The starting design is a 63-residue minibinder set against an antibiotic biosynthesis monooxygenase from Paenibacillus terrigena. Every structure and binding outcome described here comes from computation, not measurement.

Target sequence: MIVVTNTIQIRKGHGESIAERFQNPKGVHHMPGFISMELWLTQNLEECDEIKVNTTWENREAFDGWVKSDSFKQSHGDRNKAQAERSENTADGSEEGPIILGNKISMHTVLFTVDAEPVKA

Starting binder: QRLYALVMEASSEFSLPVMTNFFNWIMRFVGGSDDDDDDDDFVVVSVVEENGRYTFYYYLLND

A model of the two together, with the target as the first chain:
């Protein structure tokens, strides 16, 4: 069992609203071997907001199968590339800059889980 | 029409196709309304790759 963590830095003030959009997981929850998804909001940050999108899978092969299924949508090639070779000049101090500031992806093997004792019926 | 950039970092085991699929998936949540699946609200125009760091340059299409 593995967890893939997507750590996303978000412009301050927008982390919760972005996280709420993951309540509709856009089909990943139907993939073979998908177990769960959790949204975490990182606390005590000063410069930005941060969320962690944790997806849990039965094994690496299940996760790879999901990633591979999405790659077909992208394989139509680099359409509109001619107009896209403009400069990379975006985030130049504009207040209207992108909501997402960065992303880091890590993979984790789940070694074991200790569950709480049932409290009552 | 505005050009945006997103830096995505991962361990060295993730390839460009894998990172592209992650970018596309993330953008479904942050790129705007996704009522339709065929025409995403964005177009990736280039990806610069450097040692597990991928910079995706893209436009938002509804602007």

The binder's first strand pairs with a target strand: V7 and E9 form backbone hydrogen bonds to target N103 and I105, while binder L6 rests on target I100, L101 and G102. The binder's helix lays F22, W25 and F29 against a largely hydrophobic surface that includes target F22, F63 and W66. Each design below mutates the template, the best design so far, and is compared with it.

## Design 1

N21A is predicted to be harmless. In the binder's helix, N21 hydrogen-bonds to the backbone of target V67. Alanine gives up that bond but fits against target W66, V67 and D70, which may compensate. The starting design remains the template.

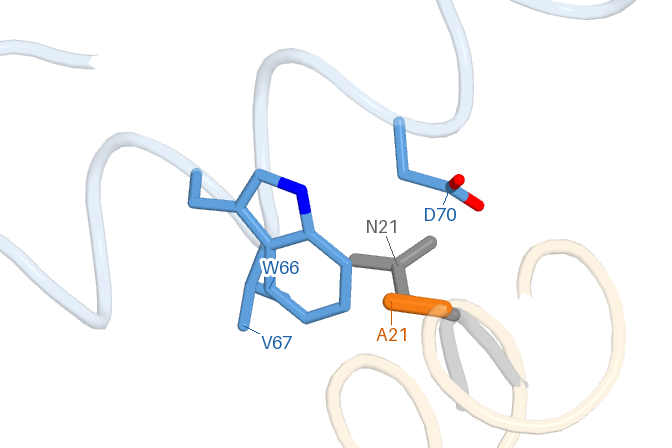
N21A beside target W66, V67 and D70, with the old side chain in gray, the new in orange and target residues in blue. Only one of the repeated predictions is pictured each time, with dashes for its possible hydrogen bonds; the discussion ignores those that don't recur across predictions.

## Design 2

With V18M/T20K/N21A/L61K, predicted affinity rises. On the binder's helix, the longer M18 keeps valine's contact with target V67 and also reaches F63. Binder K20 meets target Q74, where threonine had no steady partner, A21 sits as in design 1, and loop position 61 stays out of contact. Since N21A alone was neutral, the other mutations probably matter, though their shares are unknown. The binder shifts, and this becomes the template.

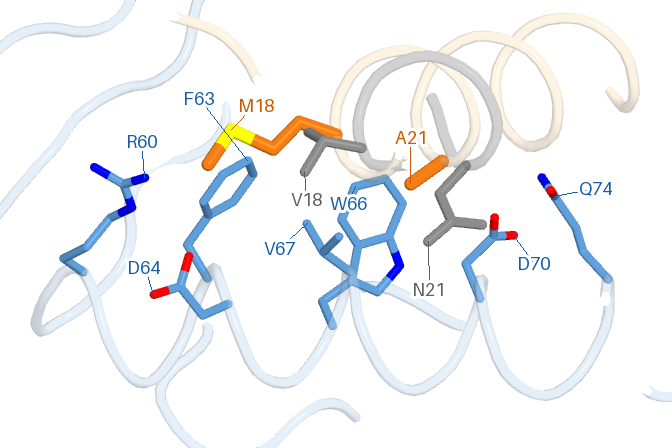
N21A and V18M among target F63, W66, V67, D70 and Q74.

## Design 3

S11P is favored by the calculation. Serine, in the loop after the binder's first strand, only grazes target I105; proline brushes I105, S106 and M107. As the binder resettles, its E13 gains a salt bridge to target R60 and its F14 reaches target F63, although its A21 leaves target W66 and V67. Proline restricts the backbone, so it may help by shaping the loop. S11P joins the template.

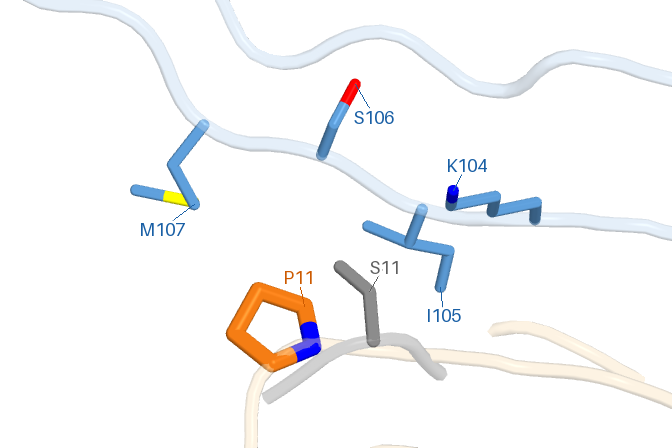
S11P alongside target K104, I105, S106 and M107.

## Design 4

Predicted affinity falls sharply with Q1L/E9M/A10P/K61R. Binder M9 preserves the strand pairing and the contact with target K104, but has no negative charge to complement that lysine. Binder P10 only skims target I105, where alanine sat snugly, and a proline directly before P11 may strain the loop. Binder positions 1 and 61 merely lose or gain glancing contacts. No single cause can be established, and the template stays.

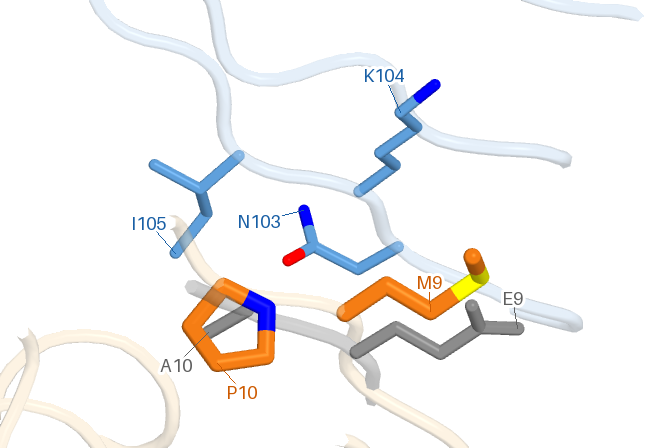
E9M and A10P next to target N103, K104 and I105.

## Design 5

Y4F/E13D/F22I is predicted to be helpful. Binder F4 keeps tyrosine's contact with target P98 and adds G97, while binder D13 retains the salt bridge to target R60. In the helix, binder F22 touched target N6, F63, W66, F72 and I105; isoleucine holds only I105. The binder moves, and its P11 settles onto target I105. A smaller residue at 22 might let the helix seat better, but the contacts do not clearly explain the gain. All three mutations carry forward.

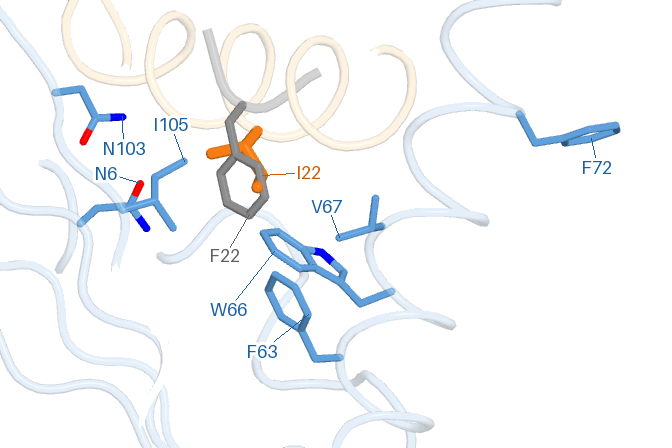
F22I with target N6, F63, W66, F72 and I105 around it.

## Design 6

The calculation disfavors L3K/L6S/F29Y. Binder L6 covers target I100, L101 and G102, which the small, polar serine hardly reaches. Binder Y29 stays on target R21, F22 and K26 and adds hydrogen bonds to the target backbone at N24 and P25. Binder position 3 has no steady partner either way. Lost hydrophobic packing at position 6 is a plausible cause, and the template is unchanged.

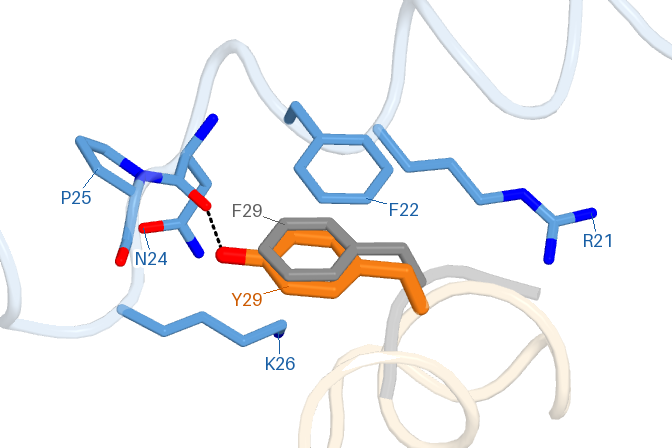
F29Y near target R21, F22, N24, P25 and K26.

## Design 7

N24R leaves predicted affinity about level. On the binder's helix, arginine still lies against target Q74 but loses asparagine's hydrogen bond to it, and binder R28 now sits near the like-charged target K73. Neither change appears to cost much. The mutation is not kept.

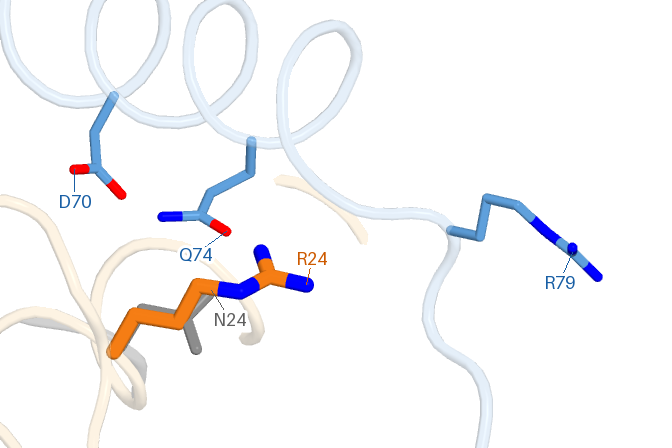
N24R near target D70, Q74 and R79.

## Design 8

The calculation is indifferent to V30I. Late in the binder's helix, valine touches target I18 and I100, and isoleucine extends to I99 as well. The binder shifts, and this hydrophobic patch seems content with either side chain. The template keeps valine.

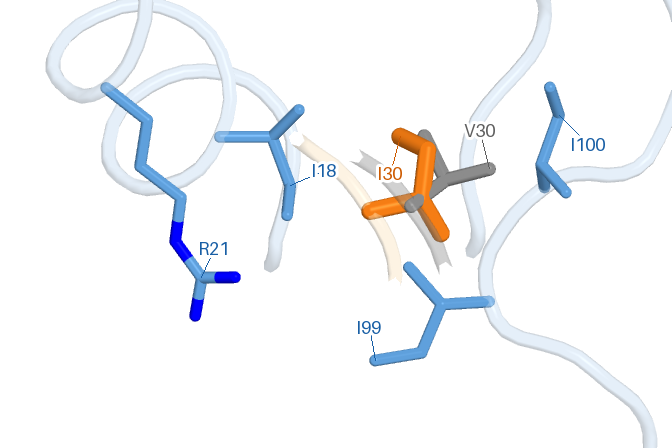
V30I among target I18, R21, I99 and I100.

## Design 9

E9D is predicted to be harmless. Binder D9 keeps the backbone hydrogen bonds to target N103 and I105 and still lies against target K104. With the negative charge preserved, the shorter side chain appears sufficient, but the template retains glutamate.

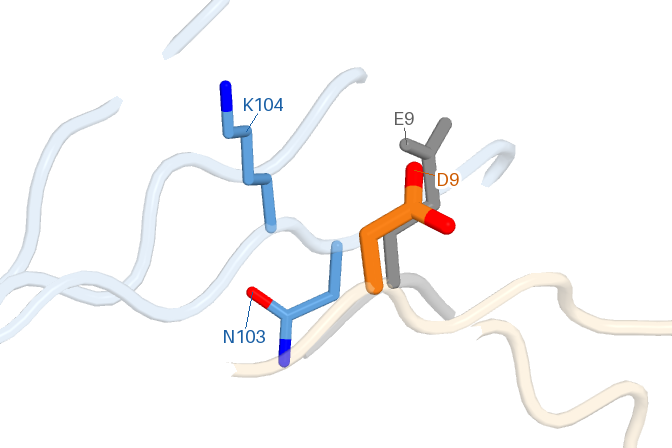
E9D beside target N103 and K104.

## Design 10

With L6T/E9M/Y58F, predicted affinity falls. Binder T6 holds target I100 but loses L101 and G102. Binder M9 again preserves the strand pairing while removing the charge beside target K104. In the binder's third strand, F58 rests on target P98, which tyrosine only brushed. Either first-strand mutation could account for the loss, and the design is set aside.

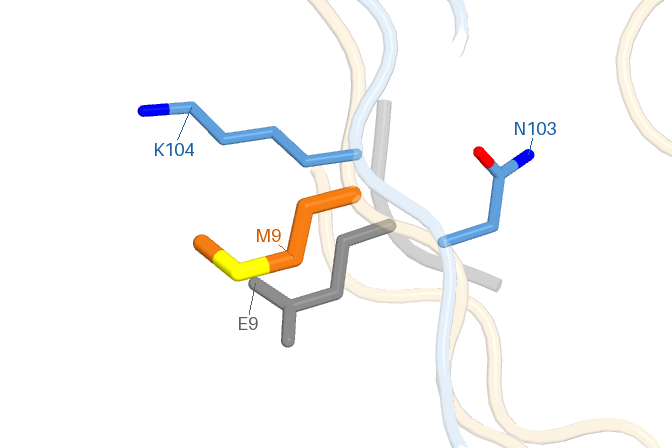
E9M beside target N103 and K104.

## Design 11

L3D makes no appreciable difference to predicted affinity. Neither leucine nor aspartate in this binder loop has a steady target contact, which probably explains why so different a side chain is tolerated, even as the binder shifts. The template stands.

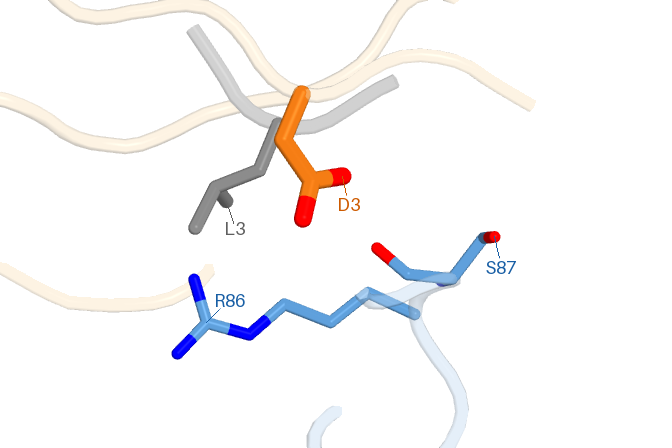
L3D with target R86 and S87.

## Design 12

A21S is neither favored nor disfavored by the calculation. Binder A21 lightly touches target V67, D70 and S71, whereas serine hydrogen-bonds to S71 and to the backbone of V67. Such bonds replace bonds to water, so their net benefit may be small. Alanine stays.

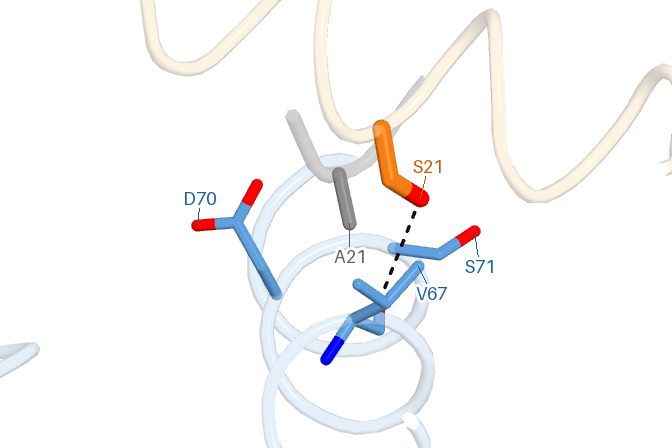
A21S facing target V67, D70 and S71.

## Design 13

Predicted affinity holds steady with F4K. The binder's phenylalanine rests on target G97 and P98, while lysine only skims them in a shifted pose. Ring packing on this target loop therefore seems dispensable. The template is left as it is.

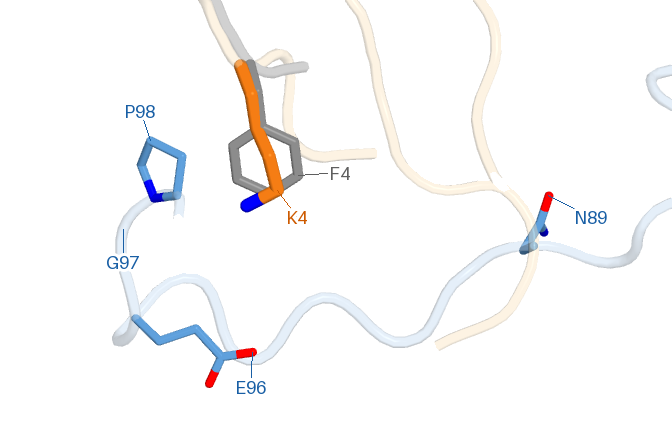
F4K near target N89, E96, G97 and P98.

## Design 14

L3K/F14Y/V45G is predicted to be harmful. Binder F14 nestles among target F63, I105 and M107; tyrosine loses I105, perhaps because its hydroxyl suits this nonpolar site poorly. V45G removes a faint contact with target A84 and puts a flexible glycine in the binder's second strand, which could weaken the fold. Binder K3 again has no steady partner. The causes cannot be separated, and none of these mutations is kept.

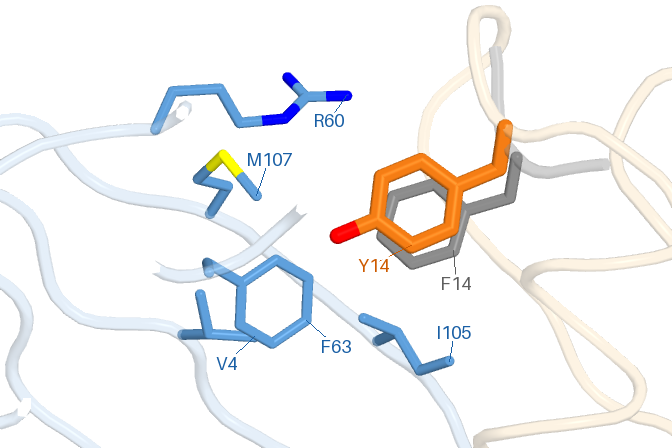
F14Y among target V4, R60, F63, I105 and M107.

## Design 15

Predicted affinity rises with G31L. Neither residue at this position in the binder's helix contacts the target steadily, so the effect is presumably indirect. Leucine favors a helix far more than glycine does and may steady this segment. The binder shifts, bringing its M27 onto target I100 and taking its F4 off target G97. This becomes the template.

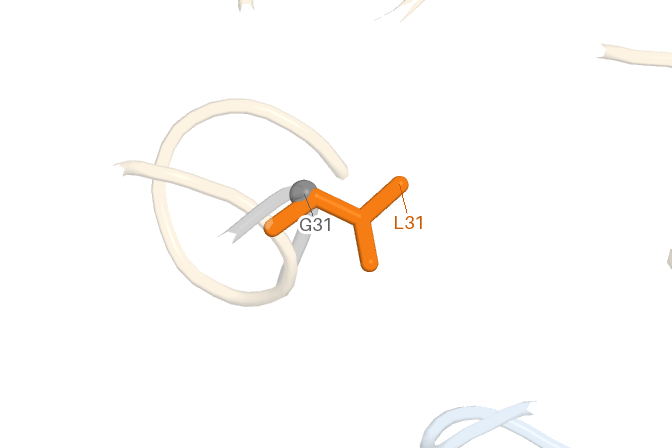
G31L, with no target residue close enough to draw.

## Design 16

D40N is predicted to be harmless. In the binder's acidic loop, aspartate has no steady target contact, while asparagine hydrogen-bonds to target Q74. A bond from a probably mobile loop may be worth little, and the template keeps D40.

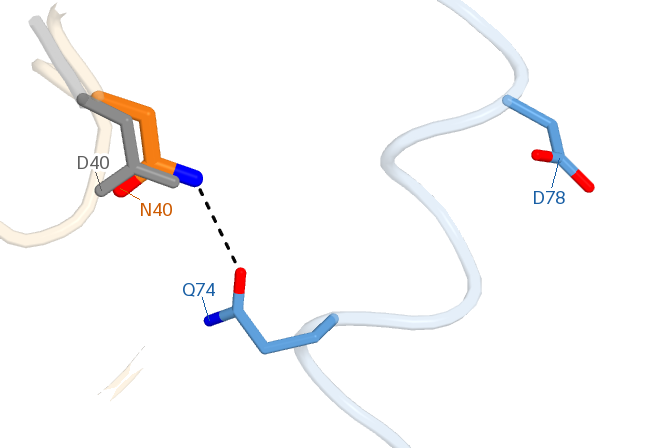
D40N near target Q74 and D78.

## Design 17

Q1N/L6M/E9L/D40G is disfavored by the calculation. Binder M6 touches target I100 and G102 but misses L101, and binder L9 maintains the strand pairing without a charge for target K104. Binder positions 1 and 40 have little contact to lose. In the helix, binder I26 leaves target N6 and F22, and binder M27 leaves target I100. Positions 6 and 9 are again suspects, changed together. The template stays.

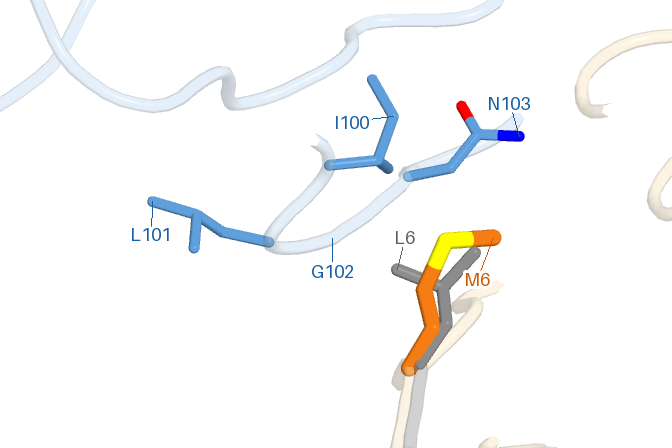
L6M against target I100, L101, G102 and N103.

## Design 18

Predicted affinity falls with L6Y/W25Y/R28N. Binder W25 spans target F22, V28, M37, V53 and W66, but the smaller tyrosine keeps only W66. Binder N28 loses arginine's salt bridge to target D70, though it makes a backbone hydrogen bond with target K26. Binder Y6 retains leucine's contacts and adds a hydrogen bond to target N103 as the binder shifts. The lost helix contacts offer the likeliest explanation, and the design is dropped.

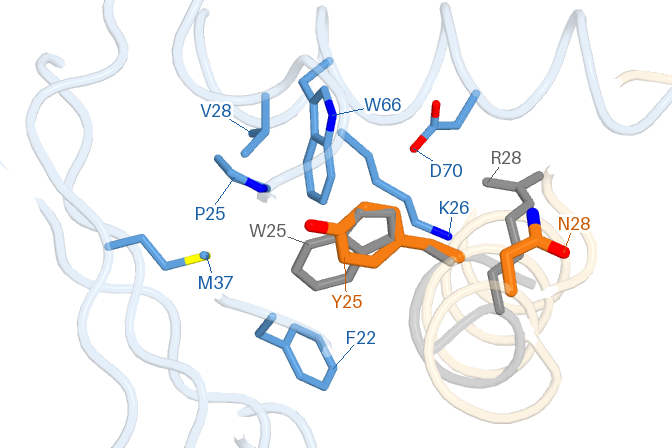
W25Y and R28N among target F22, K26, V28, M37, W66 and D70.

## Design 19

F29Y on its own leaves predicted affinity essentially unchanged. Like the binder's phenylalanine, tyrosine lies on target R21, F22 and K26, and it adds hydrogen bonds to the target backbone at R21, N24 and P25. Its neutrality here suggests that the loss in design 6 came from the other mutations, more plausibly L6S. The template keeps F29.

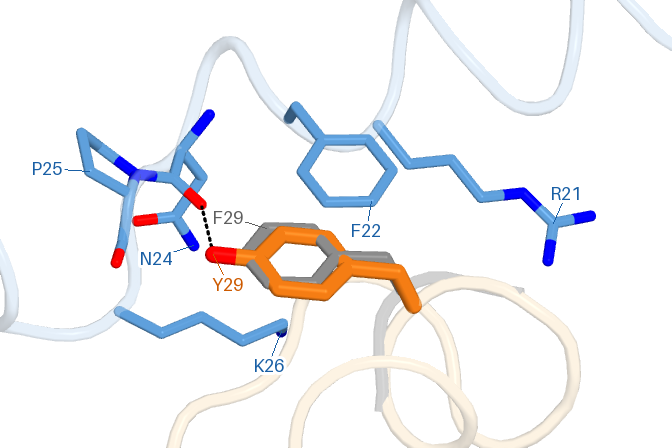
F29Y against target R21, F22, N24, P25 and K26.

## What the target wants

The best design overall is design 15, which carries Y4F/S11P/E13D/V18M/T20K/N21A/F22I/G31L/L61K. Its modelled interface is confident, and it is predicted to bind far better than the starting design.

Final binder: QRLFALVMEAPSDFSLPMMKAIFNWIMRFVLGSDDDDDDDDFVVVSVVEENGRYTFYYYLKND

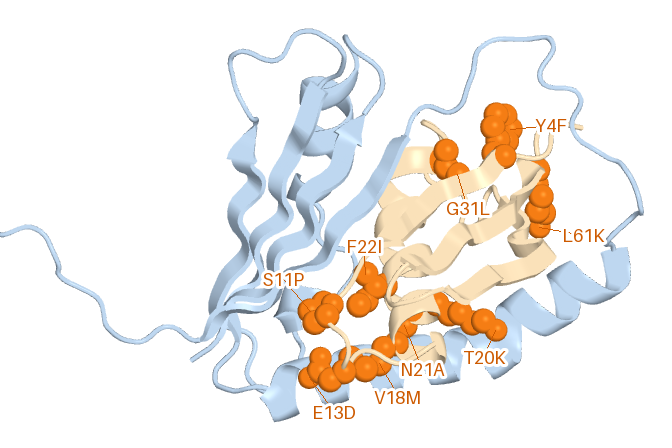
The final complex, with the target pale blue, the binder pale orange and side chains that differ from the start as orange spheres.

The predictions favor a binder strand paired with target N103 and I105, with leucine at binder position 6 covering target I100 to G102 and an acid at 9 beside target K104. In the following loop they favor A10, P11, an acid at 13 facing target R60, and F14 among target F63, I105 and M107.

Along the binder's helix, the favored pattern is mostly hydrophobic: M18 on target V67, I22 on target I105, W25 across the patch from target F22 to W66, and phenylalanine or tyrosine at 29 against target R21, F22 and K26. Binder R28 supplies a salt bridge to target D70, and leucine is preferred to glycine at 31. Of all these preferences, only P11 and L31 are gains shown by single mutations.

The calculations argue against replacing binder L6, removing the acid at 9, putting proline at 10, adding a hydroxyl at 14, shrinking W25 or R28, or placing glycine at 45, though each appears only alongside other mutations. Binder positions 3, 4, 21, 24, 30 and 40 tolerate the single substitutions tried, and extra hydrogen bonds at 21, 29 or 40 bring no predicted gain.